# Nanobody design against a Pseudomonas DUF1652 domain-containing protein

Target sequence: MFLSALELRNIIESSFLPKRCQCSLTPDLLMSVKVFADGQTDQVDLLATGIDAKSLTSSREINNLIAGLRTDMQQRAEMQPLHPDRQAL

Starting nanobody: QVQLVESGGGLVQAGGSLRLSCVVSGSLFELNAVGWYRQAPGKQRELVAAINLFGDTYYVDSVKGRFTISKDNAKKTVYLQMNSLKPEDTADYFCNLLKNGEGLNLVWGQGTQVTVSS

Predicted starting complex, target first:
Amino acid sequence: MFLSALELRNIIESSFLPKRCQCSLTPDLLMSVKVFADGQTDQVDLLATGIDAKSLTSSREINNLIAGLRTDMQQRAEMQPLHPDRQAL
Amino acid sequence: QVQLVESGGGLVQAGGSLRLSCVVSGSLFELNAVGWYRQAPGKQRELVAAINLFGDTYYVDSVKGRFTISKDNAKKTVYLQMNSLKPEDTADYFCNLLKNGEGLNLVWGQGTQVTVSS
């Protein structure tokens, strides 16, 4: 692996500032990423599981993964029905 | 193997400003988030501000609106602009990778002293 598991987790967990993020890796390098909502809450804005970290062999691939997760998180937030007259596609 | 060297500290009167610099050497500067930390005598080291690869930032409440963290990728340098300094900002200031929990053992430099007189 291009980075150690500890280094990779730390990079991922730092990629959603200011939100708290927890990243876990199994010994088989399956990754889970949990991003918490702003504030002092346990509400989750994103939960992504089953990510194959073995394919993260370059800075480009790590950037692409994180950018995708950030996009997914933003799309989930837009679909939440705080005002139920609209839904995201 | 990341090395971080702090500079820019000094003595300043309350209400004054200082800009701290953190020069980062080693690979992966662009991926790692960097934090500025401070440690007052008799206190534990605390995170003050952080910046990540996307330019997102975090600040502790006591410095919001007064401190600004930024980075220059070409110079591999992270800055902490400290405005409206108060005596309670007096501390040794350190930069390092942003640590998000247990596991990473960070190696700390000598830091740079900031002293704010009234």
């Amino acid at each position: 692996m291009f980075l150690s598991a500890l280094e990779l987790r730390n990079i991922i967990e730092s990629s959603f500032l200011p939100k708290r993020c927890q990243c876990s890796l199994t010994p088989d390098l399956l990754m889970s990423v949990k991003v918490f909502a702003d504030g002092q809450t346990d509400q989750v804005d994103l939960l992504a599981t089953g990510i194959d970290a073995k394919s993260l062999t370059s800075s480009r691939e790590i950037n692409n993964l994180i950018a995708g997760l950030r996009t997914d998180m933003q799309q989930r937030a837009e679909m939440q029905p705080l005002h139920p007259d609209r839904q995201a596609l | 193997q990341v090395q971080l060297v702090e500079s820019g500290g000094g003595l300043v009167q309350a209400g004054g400003s200082l800009r701290l610099s953190c020069v980062v050497s080693g690979s992966l500067f662009e991926l790692n988030a960097v934090g500025w930390y401070r440690q007052a005598p008799g206190k534990q080291r605390e995170l003050v501000a952080a910046i990540n690869l996307f330019g997102d930032t975090y600040y502790v409440d006591s410095v919001k609106g007064r401190f600004t963290i930024s980075k220059d990728n070409a110079k591999k340098t992270v800055y902490l602009q400290m405005n409206s300094l108060k005596p309670e900002d007096t501390a040794d200031y350190f930069c390092n990778l942003l640590k998000n929990g247990e596991g990473l053992n960070l190696v700390w430099g000598q830091g740079t002293q900031v002293t704010v007189s009234s």

The complexes described here are computer models, and every binding outcome is predicted from them rather than measured.

## 1. Asp56 to Leu

Asp56, in the nanobody's CDR2 (numbering is sequential along each chain), forms a salt bridge with target Arg70 and rests against target Leu17. How does Leu compare with the reference, the best design so far?

Prediction: The mutant comes out far behind the starting design, with no reliable binding pose. Leu could suit the nonpolar Leu17, but it cannot pair with Arg70, and that pairing probably matters more.

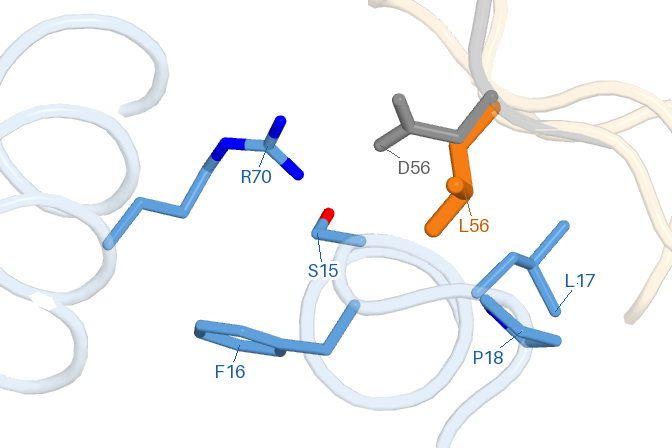
Asp56 to Leu, overlaid on the reference pose near target Leu17 and Arg70, with the old side chain gray, the new one orange and target residues blue. The close-ups each come from a single predicted structure, whose polar contacts are dashed; the text follows the consensus of the predictions, so the two can differ.

## 2. Leu98 to Asp

Leu98, in CDR3, lies against target Leu17, and its backbone hydrogen-bonds to target Asn10. What does Asp do here?

Prediction: The effect is strongly negative, and the model cannot place the nanobody with confidence. A short, charged side chain is likely a poor partner for Leu17.

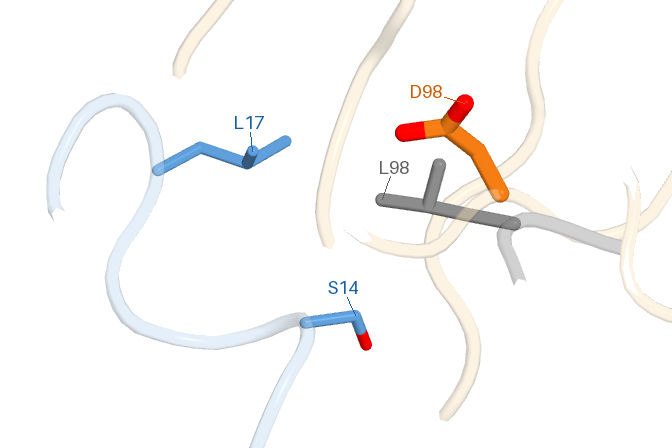
Leu98 to Asp, with target Ser14 and Leu17.

## 3. Leu98 to Ile

Ile is an isomer of Leu that branches closer to the backbone. Can it take over Leu98's contacts with target Asn10 and Leu17?

Prediction: This mutant falls behind the reference. Ile keeps both contacts, but nanobody Asn52 leaves target Leu17 and shifts its hydrogen bond from the backbone of target Ser14 to that of Ser15. The altered branching may unsettle neighboring residues.

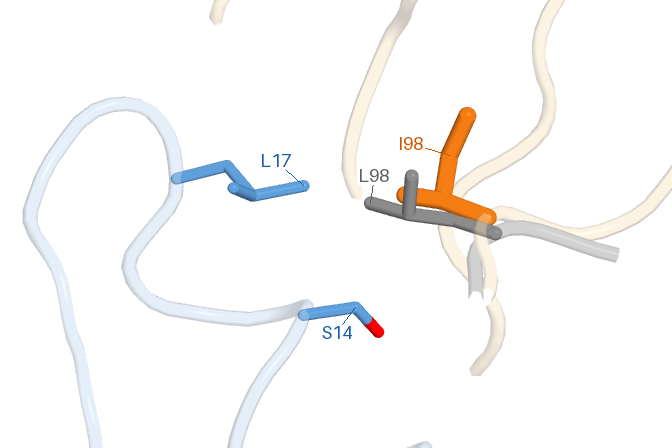
Leu98 to Ile, with target Ser14 and Leu17.

## 4. Phe54 to Tyr

Phe54, in CDR2, sits against Ile66 and Arg70 on a target helix. What follows when Tyr adds a hydroxyl to the ring?

Prediction: The mutant trails by a wide margin and has no dependable pose. The hydroxyl may lack room or a hydrogen-bond partner, though no contacts are available to confirm this.

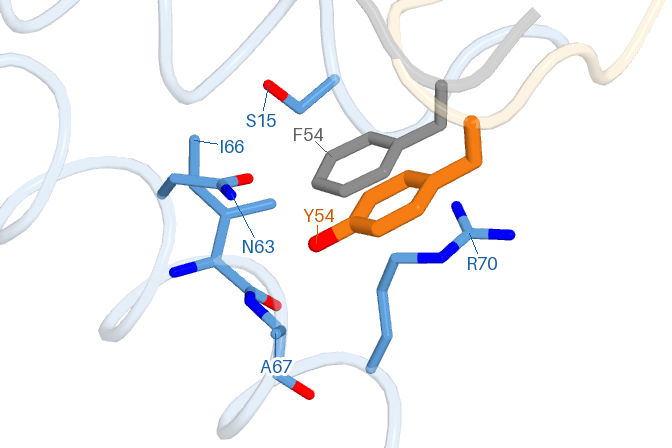
Phe54 to Tyr, with target Ile66, Ala67 and Arg70.

## 5. Ala33 to Leu and Thr57 to Asp

Ala33, in CDR1, only grazes target Ser14, while Thr57, in CDR2, brushes target Leu17 and Pro18. How do added bulk and charge fare?

Prediction: Their joint effect is strongly negative, leaving the pose uncertain. Leu might crowd Ser14, or Asp might sit poorly beside a nonpolar loop, but the two cannot be separated.

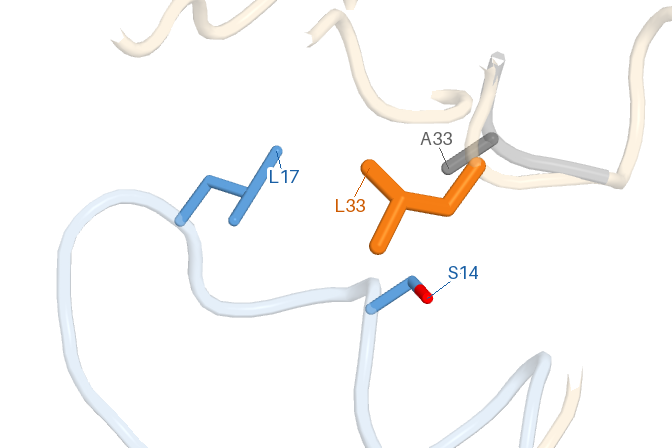
Ala33 to Leu, overlaid on the reference pose near target Ser14 and Leu17.

## 6. Asp56 to Thr

Asp56 touches target Leu17 and pairs with target Arg70. Can a small, polar Thr stand in?

Prediction: The mutant lands far behind, without a trustworthy pose. Both a nonpolar and a polar neutral replacement lose heavily, which suggests that the negative charge is what counts.

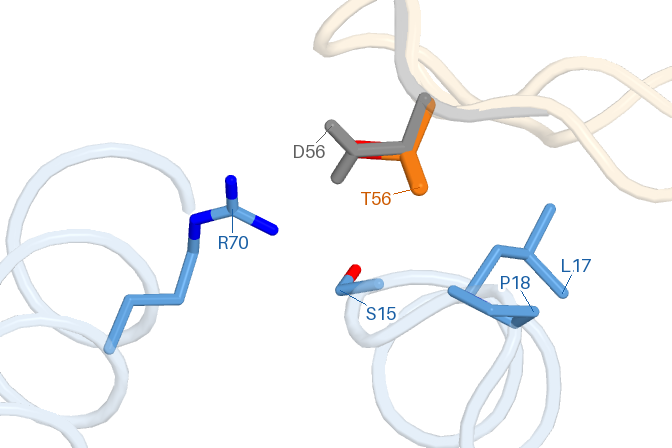
Asp56 to Thr, overlaid on the reference pose near target Leu17 and Arg70.

## 7. Gly101 to Thr

Gly101, in CDR3, has no lasting contact with the target. What happens when it becomes Thr?

Prediction: The mutant comes out ahead and becomes the reference. Thr101 lies against target Arg9 and Asn10 and hydrogen-bonds to Asn10 and Glu13, while nanobody Asn100 gives up some of its bonding to Asn10. The gain plausibly comes from occupying helix surface that Gly leaves unused.

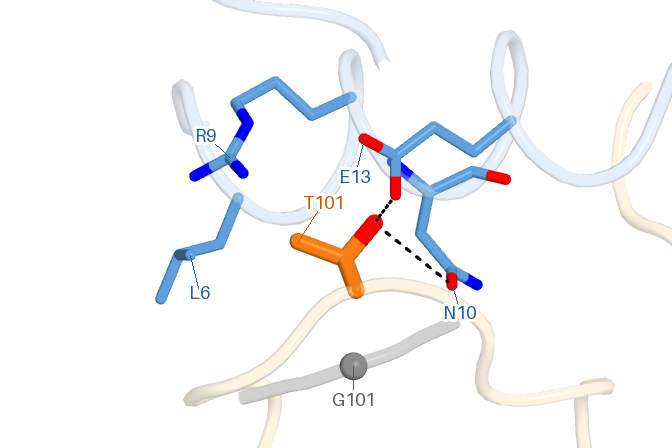
Gly101 to Thr, with target Leu6, Arg9, Asn10 and Glu13.

## 8. Phe54 to Ile

In the Thr101 reference, Phe54 covers target Ile66, Ala67 and Arg70. How does nonpolar, branched Ile compare?

Prediction: The effect is large and negative. Ile reaches only Arg70, and nanobody Asn52 loses its hold on target Ser14 and Leu17. Taken with the Tyr result, this suggests the site favors a flat ring without a polar tip.

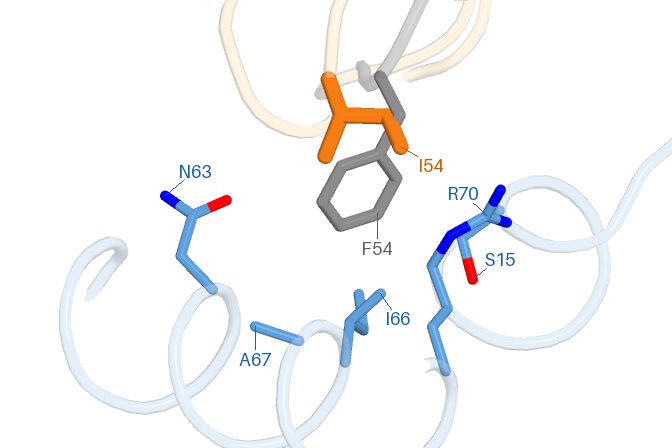
Phe54 to Ile, with target Ile66, Ala67 and Arg70.

## 9. Leu98 to Ile and Gly103 to Val

Leu98 contacts target Asn10 and Leu17, and Gly103, also in CDR3, just skims target Leu6. What do two branched replacements do?

Prediction: The mutant drops far behind and has no settled pose. Ile98 alone is already unfavorable in the starting design. Val103 may add strain by restricting the loop, but it is not tested alone.

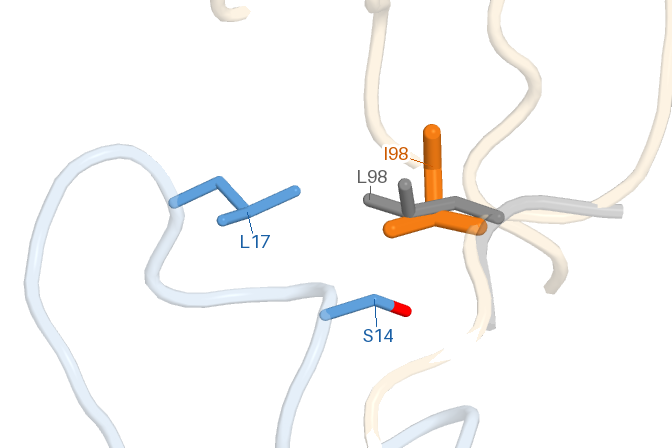
Leu98 to Ile, with target Ser14 and Leu17.

## 10. Leu98 to Trp

Leu98 rests on target Leu17 and bonds to target Asn10 through its backbone. How does the much larger Trp fare?

Prediction: The mutant comes out about level, so the reference keeps Leu. Trp preserves both contacts and also reaches target Glu13 and Ser14. Nanobody Asn100 trades its hydrogen bond to target Ser14 for bonds to Glu13 and the Cys21 backbone. There seems to be room for bulk, with gains and losses roughly cancelling.

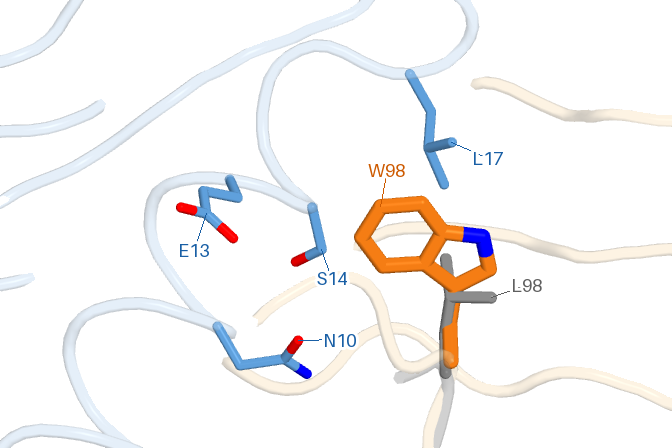
Leu98 to Trp, with target Asn10, Glu13, Ser14 and Leu17.

## 11. Lys99 to Thr and Asn100 to Glu

In CDR3, Lys99 lightly touches target Asn10. Asn100 hydrogen-bonds to target Asn10 and Ser14 and leans on target Glu13. What is the combined effect?

Prediction: It is strongly negative. Thr99 gains a hydrogen bond to Asn10, but Glu100 merely grazes target Glu13 and Arg20, and nanobody Asn52 loses its contacts with target Ser14 and Leu17. Lost Asn100 bonds and repulsion from Glu13 are plausible causes, though neither change is isolated.

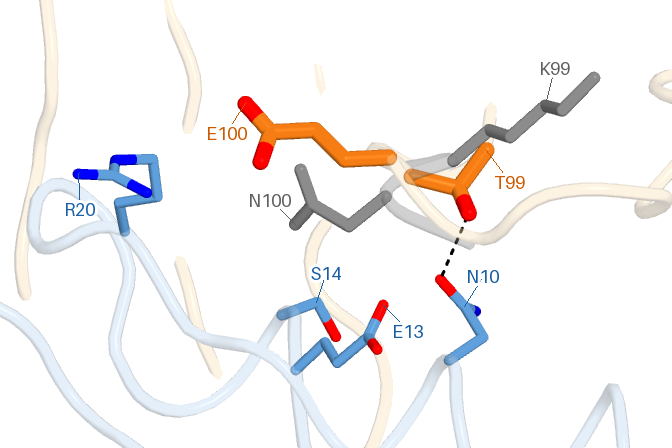
Asn100 to Glu and Lys99 to Thr, with target Asn10, Glu13, Ser14 and Arg20.

## 12. Leu28 to Arg and Phe54 to Asn

Leu28, in CDR1, meets Phe2 and Leu3 at the target's N-terminus, and Phe54 spans target Ile66, Ala67 and Arg70. How do polar replacements perform?

Prediction: This mutant ends up far behind, with no credible pose. Both changes remove nonpolar surface from the interface. Given the other results at position 54, losing Phe could be enough, so the effect of Arg28 remains unknown.

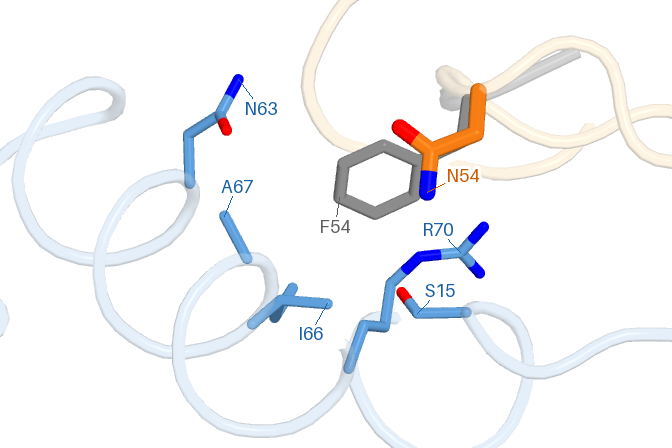
Phe54 to Asn, overlaid on the reference pose near target Ile66, Ala67 and Arg70.

## 13. Asn32 to Asp

Asn32, in CDR1, lies against target Ile11. What does Asp, similar in shape but charged, do?

Prediction: The effect is sharply negative. Asp hardly reaches Ile11, and nanobody Asn52 and Asp56 both lose contact with target Leu17. An acid may be unwelcome beside nonpolar Ile11 and acidic Glu7, one turn away on the same target helix.

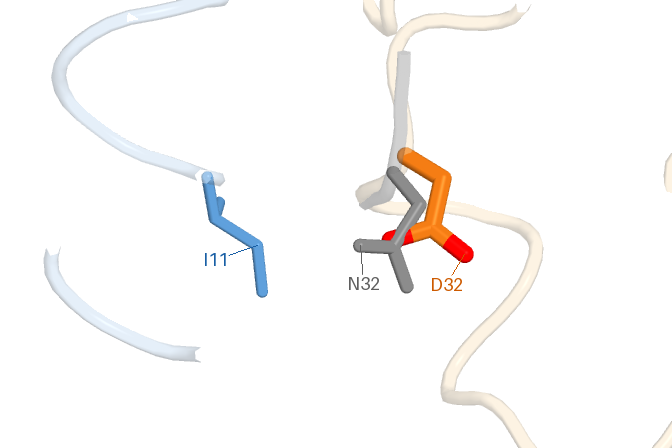
Asn32 to Asp, with target Ile11.

## 14. Asn52 to Tyr

Asn52, in CDR2, hydrogen-bonds to the backbone of target Ser14 and touches target Leu17. How does Tyr compare?

Prediction: The mutant comes out far behind. Tyr still meets Leu17 but lacks the hydrogen bond, and nanobody Asp56 loses its own Leu17 contact. The compact amide probably fits against the target backbone in a way a large ring cannot.

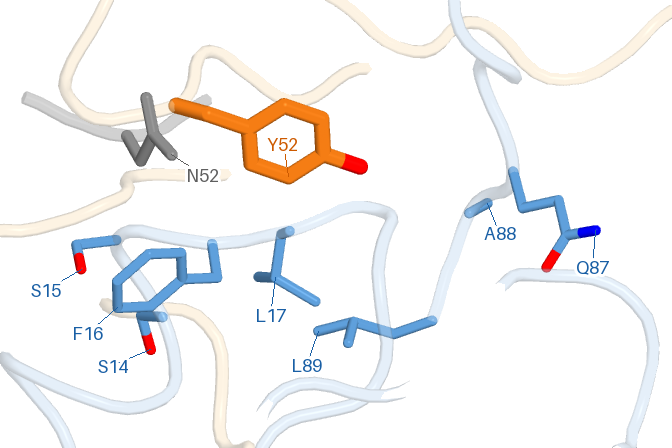
Asn52 to Tyr, with target Ser14, Ser15, Phe16 and Leu17.

## 15. Leu31 to Phe and Thr101 to Asp

Leu31, in CDR1, nestles among target Ile11, Ser59, Ile62 and Asn63. Thr101 engages target Arg9, Asn10 and Glu13. Where does this pair of changes land?

Prediction: It lands behind the reference. Phe31 retains only Ile11 and Ser59, Asp101 makes no lasting contact, and nanobody Leu28 leaves target Phe2 and Leu3. An ill-fitting ring, repulsion between Asp101 and Glu13, or both could be responsible.

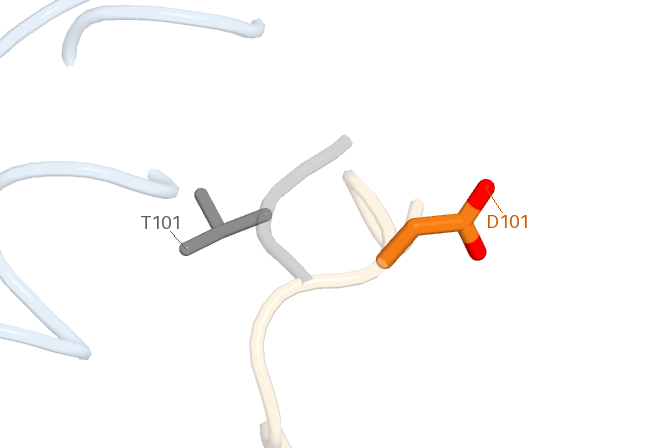
Thr101 to Asp, with the reference overlaid on the mutant's pose and no target residue near enough to draw.

## 16. Leu98 to Gly

Leu98 contacts target Leu17 and makes its hydrogen bond to target Asn10 through the backbone. What happens with Gly, which has no side chain?

Prediction: The effect is heavily negative, and no convincing pose emerges. Since Leu and Trp do comparably, Ile worse, and Asp and Gly far worse, the position appears to need nonpolar bulk of a suitable shape.

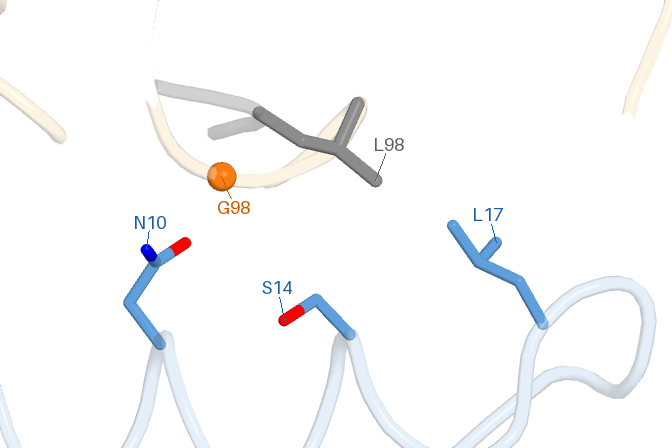
Leu98 to Gly, with target Asn10, Ser14 and Leu17.

## 17. Thr101 to Phe

Thr101 lies against target Arg9 and Asn10 and hydrogen-bonds to Asn10 and Glu13. What does an aromatic ring do in its place?

Prediction: The mutant pulls ahead and becomes the reference. Phe101 covers target Leu6, Arg9 and Asn10. Thr's hydrogen bonds disappear, but nanobody Asn100 recovers its lost bonds to Asn10. As both Thr and Phe improve the prediction, covering this surface may matter more than hydrogen bonding from position 101.

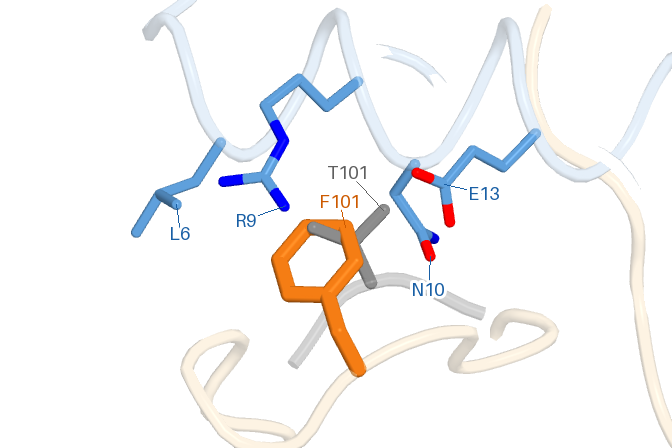
Thr101 to Phe, with target Leu6, Arg9, Asn10 and Glu13.

## 18. Asn32 to Arg and Leu53 to Gly

In the Phe101 reference, Asn32 touches target Ile11, while Leu53, in CDR2, only brushes target Ser15 and Asn63. What is the effect of lengthening one side chain and removing the other?

Prediction: The effect is positive, and both changes are kept. Arg32 forms a salt bridge with target Glu7, and Gly53 has no persistent contact. Nanobody Leu28 gains target Phe2 and Ser59, while Leu31 gains target Asn63 but loses Ile11. The salt bridge is an appealing explanation, consistent with the poor showing of Asp32, but Gly53 may also contribute.

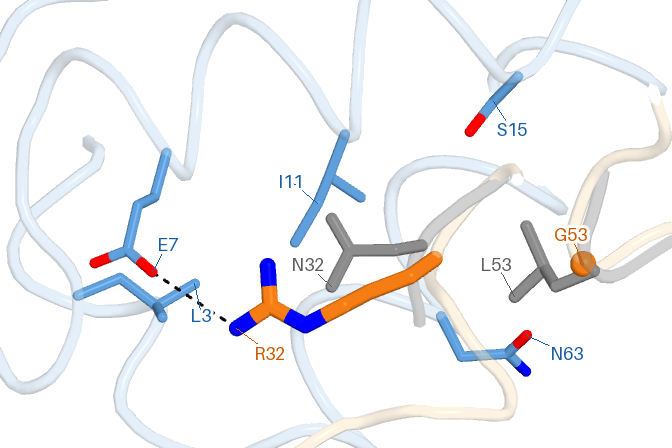
Asn32 to Arg and Leu53 to Gly, with target Glu7, Ile11, Ser15 and Asn63.

## What the predictions favor

The best design carries Arg32, Gly53 and Phe101. It comes out far ahead of the starting nanobody in the prediction, with a confidently modeled interface.

Final nanobody: QVQLVESGGGLVQAGGSLRLSCVVSGSLFELRAVGWYRQAPGKQRELVAAINGFGDTYYVDSVKGRFTISKDNAKKTVYLQMNSLKPEDTADYFCNLLKNFEGLNLVWGQGTQVTVSS

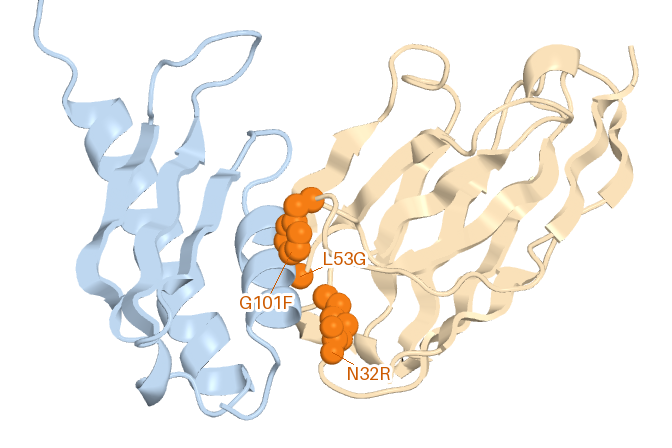
The final complex, with the target pale blue, the nanobody pale orange and side chains that differ from the start as orange spheres.

In CDR2, the predictions favor Phe54 against target Ile66, Ala67 and Arg70, an acidic Asp56 paired with target Arg70, and a compact Asn52 bonded to the target Ser14 backbone. Every replacement tried at these positions carries a large predicted cost.

In CDR3, they favor Leu or Trp at position 98 against target Leu17, Asn100 bonding to target Asn10 and Ser14, and Phe101 spread over target Leu6, Arg9, Asn10 and Glu13.

In CDR1, the favored design has Leu28 on target Phe2 and Leu3, Leu31 near target Ile62, and a positive Arg32 facing target Glu7, although these choices are tested only in paired changes.

The predictions argue against neutralizing position 56, altering the Phe54 ring, enlarging Asn52 to Tyr, or putting Gly or Ile at 98. They also disfavor new acids along the target helix bearing Glu7 and Glu13: Asp at 32 or 98 loses on its own, and Glu100 and Asp101 each belong to a losing pair.